# Minibinder substitutions against an AsnC family transcriptional regulator

The target was a transcriptional regulator of the AsnC family from Pseudomonadota.

Target sequence: MDKYDKEILSVLLENGKIQLSELSKKTNLSVSSCQRRVKNLEESGVIESYQAVVNPKLVGMGFQALVFITLSQAAGEKITEFEKALEKISCIIEAHRIFGEQDYVLLVATPDLTAYQEAYDTQLSSLPNIKKVETTLLMKEIIPHRIIL

Starting binder: SQEYPDTPEMRAYLERARDELRARVLELYAAYLAAEGGEEAERIKRELRYYMQEFNDVVLALQRL

This is the structural model for those sequences.
């Protein structure tokens, strides 16, 4: 991946719907070069997909919390069982197994605190093998999750 | 876990505590949003964090009856 490919990616990260003629202008490459390079980035898997970026507040995901979970037994089959159960809970929009005192961190999104408490009561607390759960609210997003080249 | 006995009386007690903690957390969150920052907002935030953790713990206790 050369400097021209990196410039193309930088432009696409800001506008994935950009027309090839505008991409050509922004990168100072011919339209044919842009088309070939974009196709190669897609086929190689450097560009995984194109997706809309959605305002979470306007789609009922404006309340967000980080949920830290410690398992009672963080080994083998217990990990697999827990991780499979996570996949069934739609309000979990991100989940990571972490290296530390806690075993997992989840990003949970709901319409409001009432909905979060209900999700915790009926879904998160029912996850298998939980020893402890700590919740902290996300009050403000300073930098959204993104890649900048 | 075996922290609480599995009896109808204990279940009812924990369910009442859960419902009361849920309401208290909602009240504190509304108060936090209404505060204009400063020491009042930080005090409310510490209380909110405390009661959210109590709610988490009571819900987990109910799951383990």
């Amino acid at each position: 991946m050369d400097k021209y490919d990196k410039e193309i990616l930088s432009v696409l990260l800001e506008n994935g719907k950009i027309q090839l003629s505008e991409l050509s202008k922004k990168t100072n490459l011919s339209v044919s070069s842009c088309q070939r390079r974009v196709k190669n980035l897609e086929e190689s898997g450097v560009i995984e997909s194109y997706q809309a970026v959605v305002n979470p507040k306007l789609v009922g995901m404006g309340f967000q919390a980080l949920v830290f979970i410690t398992l009672s037994q963080a080994a083998g089959e217990k990990i697999t069982e827990f991780e499979k159960a996570l996949e069934k809970i739609s309000c979990i929009i991100e989940a990571h197994r972490i290296f530390g005192e806690q075993d997992y961190v989840l990003l949970v999104a709901t319409p409001d605190l009432t909905a979060y408490q209900e999700a915790y009561d009926t879904q998160l607390s029912s996850l298998p093998n939980i020893k402890k759960v700590e919740t902290t609210l996300l009050m403000k997003e300073i930098i959204p999750h993104r890649i900048i080249l | 876990s075996q922290e609480y006995p599995d009896t109808p009386e204990m279940r009812a007690y924990l369910e009442r505590a859960r419902d009361e903690l849920r309401a208290r957390v909602l009240e504190l969150y509304a108060a936090y949003l209404a505060a204009e920052g400063g020491e009042e907002a930080e005090r409310i935030k510490r209380e909110l964090r405390y009661y959210m953790q109590e709610f988490n713990d009571v819900v987990l206790a109910l799951q383990r009856l």

All structures and outcomes described here were computed, and no binding was measured.

## Methionine 52 to tryptophan, arginine 64 to isoleucine

The predicted binding call was a large loss against the starting design, the initial template. In the binder's second helix, Met52 had rested on target strand residues Thr135 and Leu137, and Arg64 had hydrogen-bonded to the backbone of target Ile130. The variant could not be placed reliably, so the cause stayed uncertain.

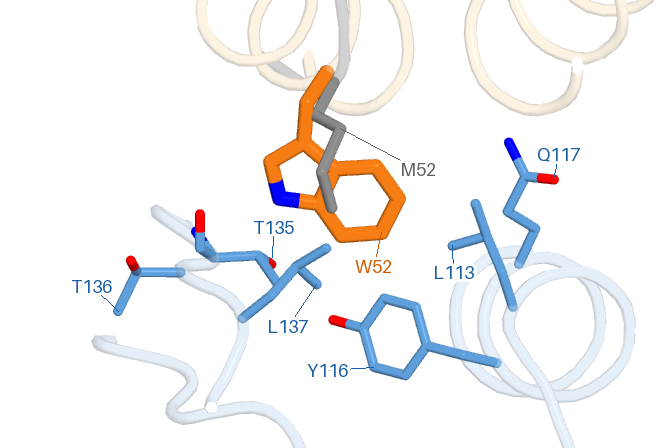
Methionine 52 to tryptophan, overlaid on the template's pose near target Thr135 and Leu137, with the old side chain gray, the new orange and target residues blue. Throughout, dashed lines are the polar contacts of just the one model drawn; some don't hold up in repeat predictions, and the text doesn't count them.

## Asparagine 56 to serine, valine 59 to phenylalanine, leucine 60 to lysine, glutamine 63 to glutamate

Predicted recognition was far poorer than the template's, with no dependable binding mode. Binder Asn56 and Val59 had lain against target Tyr120, and Gln63 had hydrogen-bonded to target Ser125. Lys60 may have brought an unwelcome charge to target Ile130 and Val133, where leucine had packed.

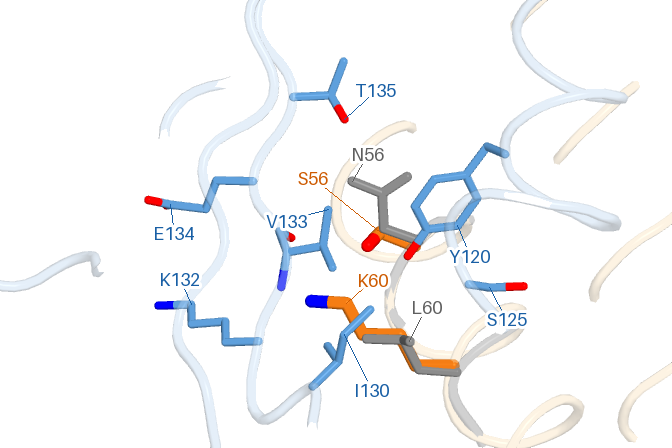
Leucine 60 to lysine and asparagine 56 to serine, overlaid on the template's pose near target Tyr120, Ile130 and Val133.

## Glutamine 53 to valine, glutamine 63 to serine

This variant was expected to attach much less firmly, and its position was unresolved. Valine's side chain could not replace binder Gln53's hydrogen bond to the target Val133 backbone, and serine may have fallen short of target Ser125.

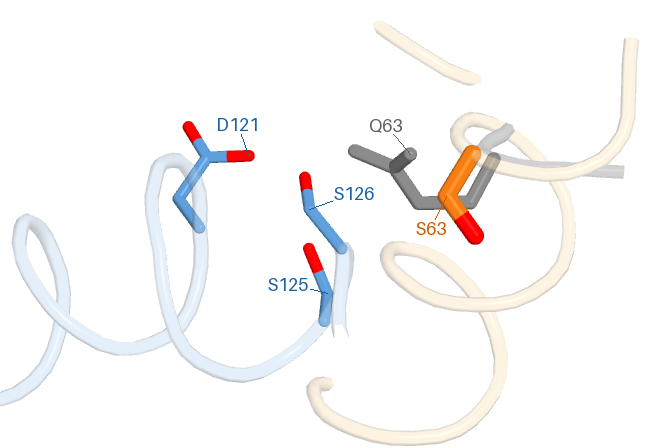
Glutamine 63 to serine, with target Asp121, Ser125 and Ser126.

## Tyrosine 32 to leucine, valine 59 to threonine

The computed call was a loss. Leu32, in the binder's first helix, still touched target Met139, and Thr59 still met target Tyr120 and Asp121, so the contacts offered no explanation.

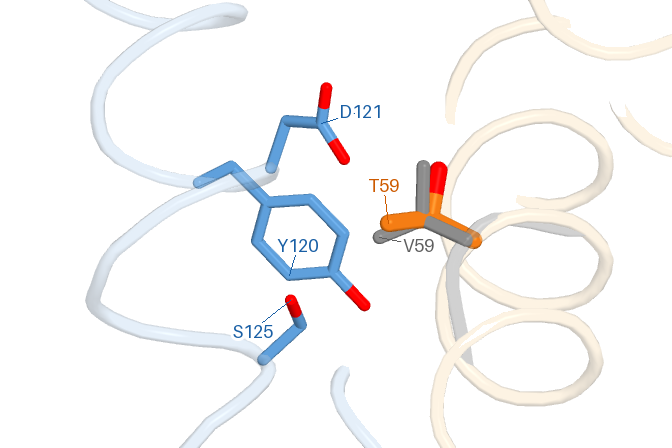
Valine 59 to threonine, with target Tyr120 and Asp121.

## Glutamine 63 to lysine, arginine 64 to asparagine

Modelled recognition about equalled the template's, and neither substitution was kept. Binder Lys63 stayed against target Ser125 but hydrogen-bonded to the Asp121 backbone instead. Asn64 made no lasting contact, suggesting that arginine's bond to target Ile130 was dispensable.

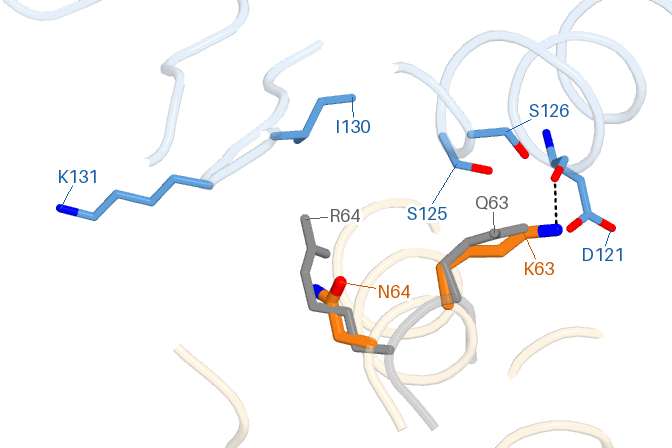
Glutamine 63 to lysine and arginine 64 to asparagine, with target Asp121, Ser125 and Ile130.

## Arginine 18 to serine, tyrosine 32 to lysine, leucine 48 to valine, asparagine 56 to tyrosine

Attachment was predicted to be far weaker, and no convincing complex emerged. Binder Arg18 had formed a salt bridge with target Asp121, Tyr32 had covered target Met139, and Leu48 had only grazed target Leu137. Tyrosine may have been too bulky where Asn56 had hydrogen-bonded to target Thr135.

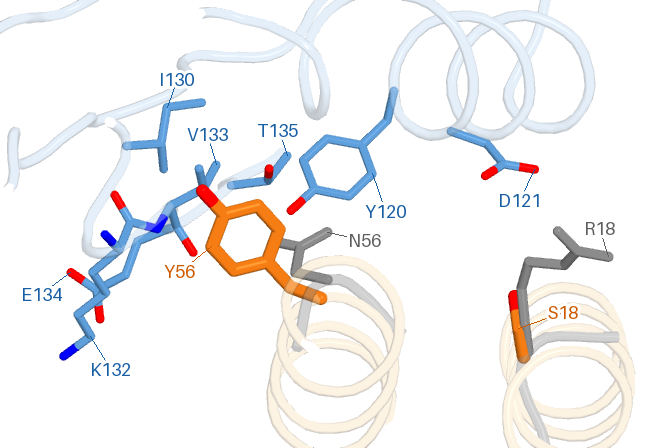
Asparagine 56 to tyrosine and arginine 18 to serine, overlaid on the template's pose near target Tyr120, Asp121 and Thr135.

## Leucine 60 to isoleucine

The predicted call for this isomer was a loss. Binder Leu60 had reached target Ser125, Ile130 and Val133, whereas isoleucine kept only Ser125. Branching nearer the backbone probably withdrew it from the hydrophobic patch.

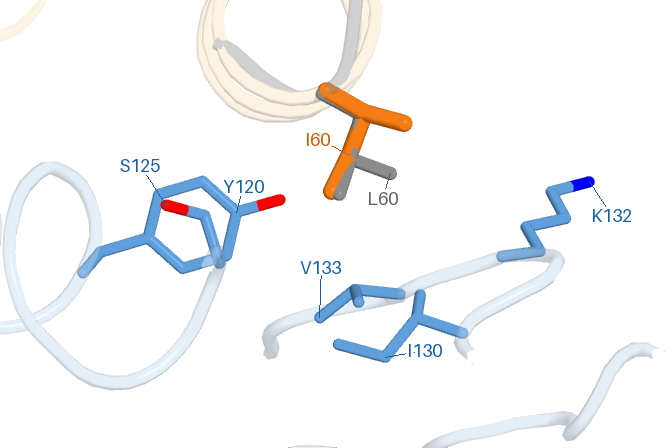
Leucine 60 to isoleucine, with target Ser125, Ile130 and Val133.

## Alanine 31 to glutamine, glutamine 63 to lysine

Computed recognition was essentially unchanged, and the template stood. Binder position 31 stayed clear of the target. Lys63 exchanged the hydrogen bond to target Ser125 for bonds to Ser126 and the Asp121 backbone, apparently an even trade.

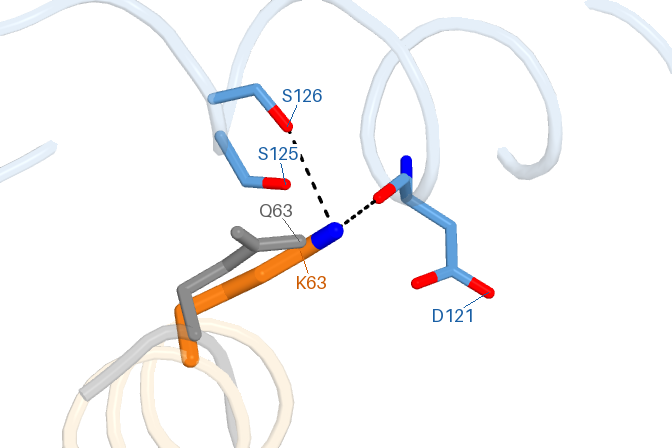
Glutamine 63 to lysine, with target Asp121, Ser125 and Ser126.

## Valine 25 to phenylalanine, tyrosine 32 to valine, glutamine 53 to glutamate, asparagine 56 to leucine

The binder was expected to hold much less firmly and had no trustworthy placement. Its Val25 and Tyr32 had met target Leu113 and Met139, while Gln53 and Asn56 had hydrogen-bonded to the target's strand. Both amides were gone, but no single substitution could be blamed.

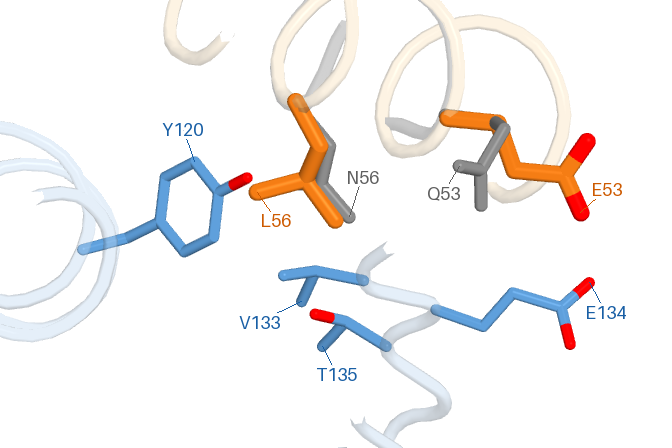
Asparagine 56 to leucine and glutamine 53 to glutamate, overlaid on the template's pose near target Val133 and Thr135.

## Phenylalanine 55 to tyrosine, asparagine 56 to methionine

The modelled call was a gain, and this variant became the template. Binder Tyr55 kept the ring's packing on target Gln117 and Tyr120 and added a hydrogen bond to the Gln117 backbone. Met56 replaced the hydrogen bond to target Thr135 with packing on Val133 and Thr135, although binder Met52 lost touch with Thr135. Either substitution could have supplied the benefit.

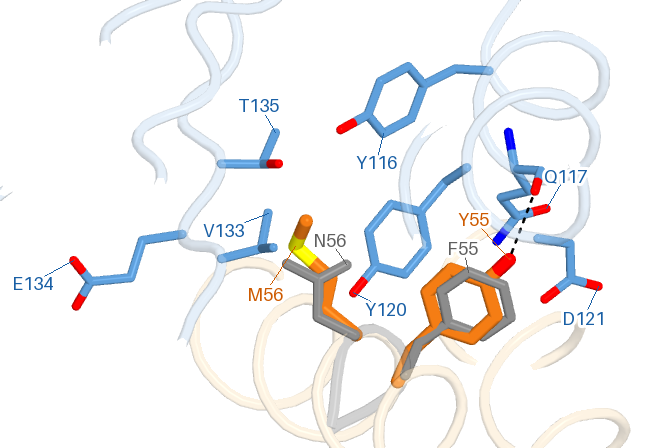
Asparagine 56 to methionine and phenylalanine 55 to tyrosine, with target Gln117, Tyr120, Val133 and Thr135.

## Glutamine 53 to glutamate, valine 59 to leucine

Predicted recognition fell far below the new template's, leaving the arrangement uncertain. Binder Gln53 had lain beside target Glu134, which glutamate might repel, and glutamate could not donate a hydrogen bond to the Val133 backbone. Leu59 may also have crowded target Tyr120 and Asp121.

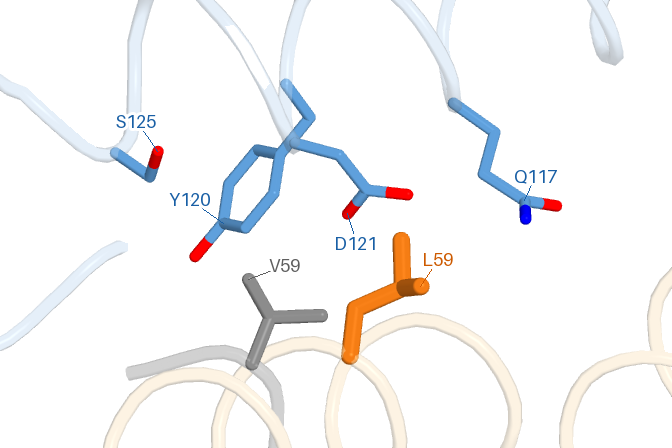
Valine 59 to leucine, with target Tyr120 and Asp121.

## Methionine 56 to glutamine, glutamine 63 to lysine

Attachment was computed to be about as firm, so the template remained. Binder Gln56 gave up packing on target Val133 but restored a hydrogen bond to Thr135, while Lys63 again bonded to target Ser126 rather than Ser125. Position 56 seemed to accept either a polar or a nonpolar slender chain.

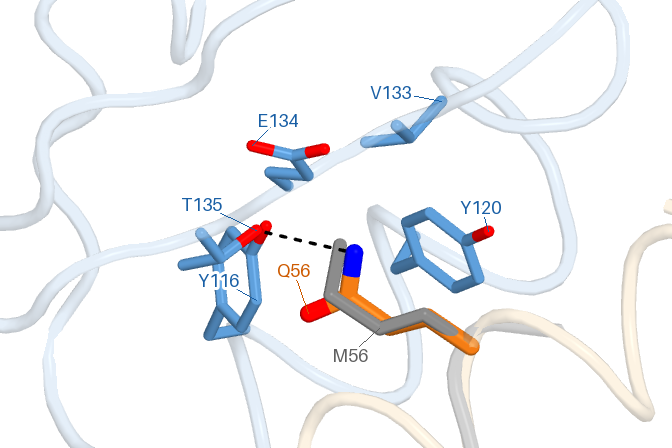
Methionine 56 to glutamine, with target Tyr120, Val133 and Thr135.

## Tyrosine 55 to tryptophan

The predicted call was a gain, and Trp55 was carried forward. The larger ring still packed on target Gln117 and Tyr120, reached Tyr116, and hydrogen-bonded to Asp121 instead of the Gln117 backbone. Broader coverage of this helix probably outweighed small losses elsewhere, such as binder Leu26's contact with target Thr114.

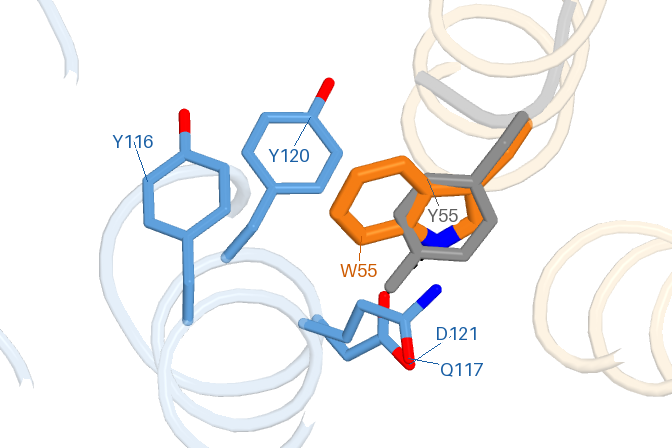
Tyrosine 55 to tryptophan, with target Tyr116, Gln117, Tyr120 and Asp121.

## Methionine 56 to tyrosine, valine 59 to histidine

Modelled recognition was much poorer, with no reliable fit. Binder Met56 had nestled among target Tyr116, Tyr120, Val133 and Thr135, and Val59 had also touched Tyr120. Rigid rings plausibly overfilled these spaces.

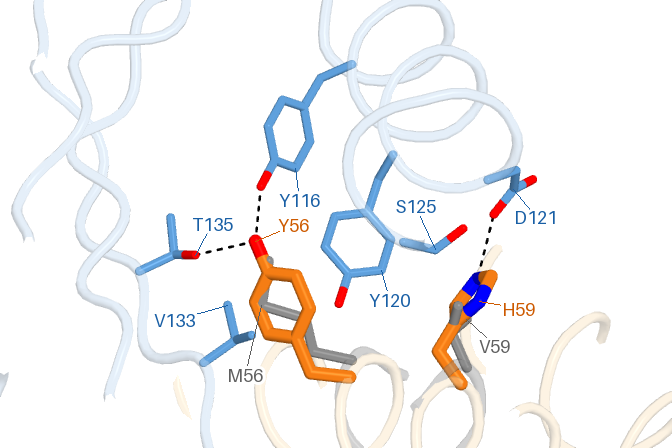
Methionine 56 to tyrosine and valine 59 to histidine, with target Tyr116, Tyr120 and Val133.

## Glutamine 63 to asparagine

The binder was expected to attach about as firmly, and the template was retained. The shorter amide hydrogen-bonded to both the side chain and backbone of target Ser125 but no longer packed against it, and binder Leu60 lost contact with target Lys132.

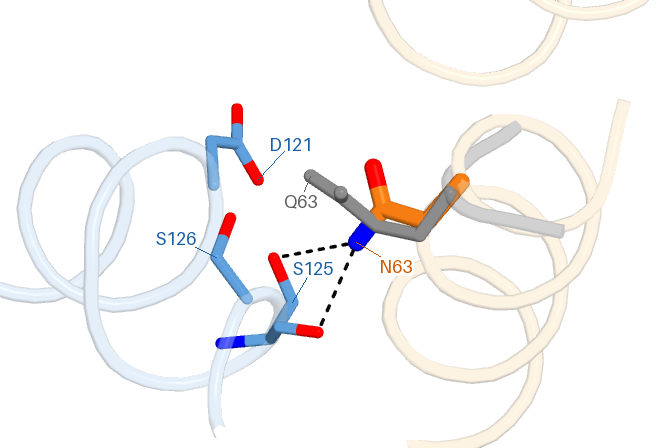
Glutamine 63 to asparagine, with target Ser125 and Ser126.

## Tryptophan 55 to phenylalanine, glutamine 63 to lysine

The computed call was a large loss. Binder Phe55 kept target Gln117 and Tyr120 but forfeited Tyr116 and the hydrogen bond to Asp121. Lys63 made its familiar contacts and had appeared in neutral variants, so the smaller ring was the likelier cause.

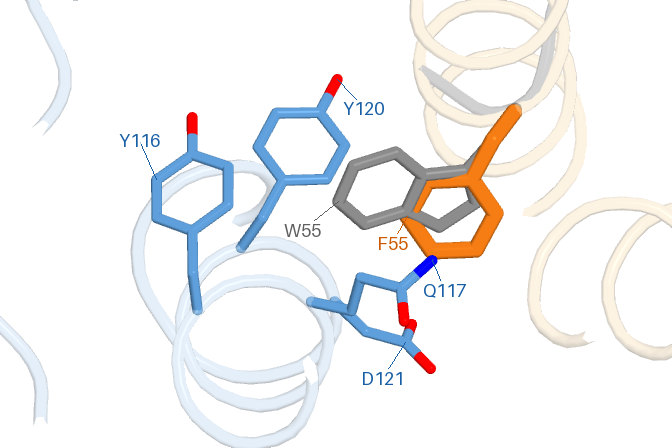
Tryptophan 55 to phenylalanine, with target Tyr116, Gln117, Tyr120 and Asp121.

## Valine 25 to alanine

Predicted recognition was poorer than the template's. Alanine only brushed target Leu113, on which valine had packed, and binder Arg22 lost its salt bridges to target Glu118 and Asp121. New contacts formed elsewhere, including binder Lys45 with target Met139, suggesting that the binder had shifted without this support.

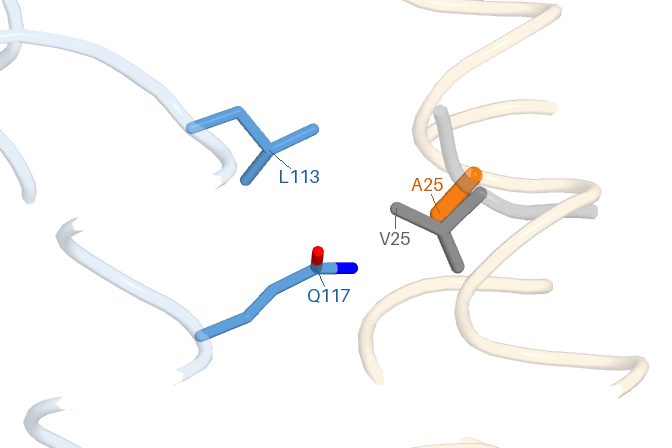
Valine 25 to alanine, with target Leu113 and Gln117.

## Alanine 23 to lysine, valine 25 to isoleucine, leucine 26 to arginine, glutamine 63 to asparagine

This variant was predicted to attach more firmly, and all its substitutions were kept. Binder Ile25 and Arg26 both preserved packing on target Leu113, and Arg26 hydrogen-bonded to target Gln117, which leucine had merely touched. Lys23 stayed off the target, and Asn63, bonded to target Ser125, had been neutral alone. Positions 25 and 26 were therefore the likeliest contributors, though neither substitution was isolated.

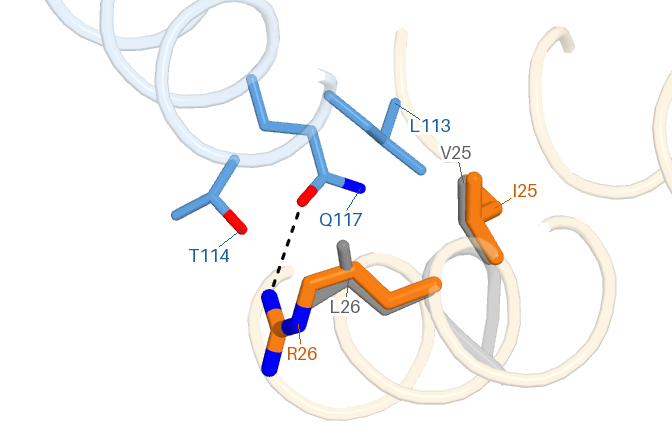
Leucine 26 to arginine and valine 25 to isoleucine, with target Leu113, Thr114 and Gln117.

## The resulting design and the target's preferences

That last variant was the best overall, with a confidently modelled interface and far better predicted binding than the start. It carried Lys23, Ile25, Arg26, Trp55, Met56 and Asn63.

Final binder: SQEYPDTPEMRAYLERARDELRKRIRELYAAYLAAEGGEEAERIKRELRYYMQEWMDVVLALNRL

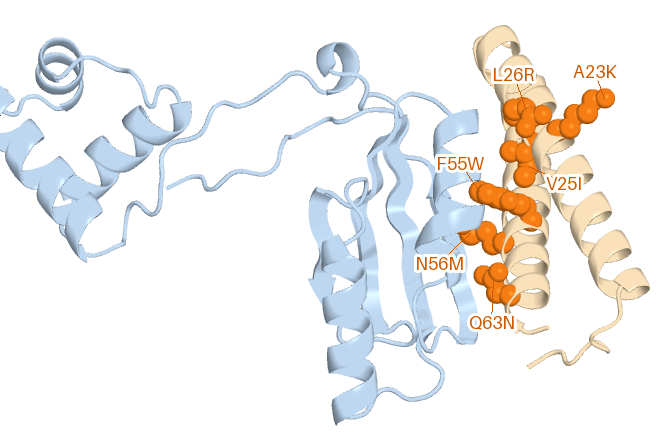
The whole final complex, with the target pale blue, the binder pale orange and side chains that differ from the start as orange spheres.

On the binder's second helix, the predictions favored tryptophan at 55, spanning target Tyr116, Gln117 and Tyr120 and donating a hydrogen bond to Asp121. Beside it they favored slender methionine or glutamine at 56, compact valine at 59, and leucine at 60 to reach target Ile130 and Val133. Gln53 appeared worth keeping for its bond to the target's strand. Position 63 accepted glutamine, asparagine or lysine, and Arg64 seemed optional.

On the first helix, they favored valine or isoleucine at 25 against target Leu113, with Arg26 reaching Gln117 and Arg22 pairing with Glu118 and Asp121. Binder Tyr29, never varied, covered target Phe63, Leu113 and Leu137, while Tyr32 and Met52 met target Met139 and Leu137, respectively.

The predictions argued most directly against alanine at binder position 25, isoleucine at 60 and a smaller ring at 55. Tyrosine at 56, larger residues at 59 and replacements at 32 or 53 also looked risky, although these were only tried alongside other substitutions.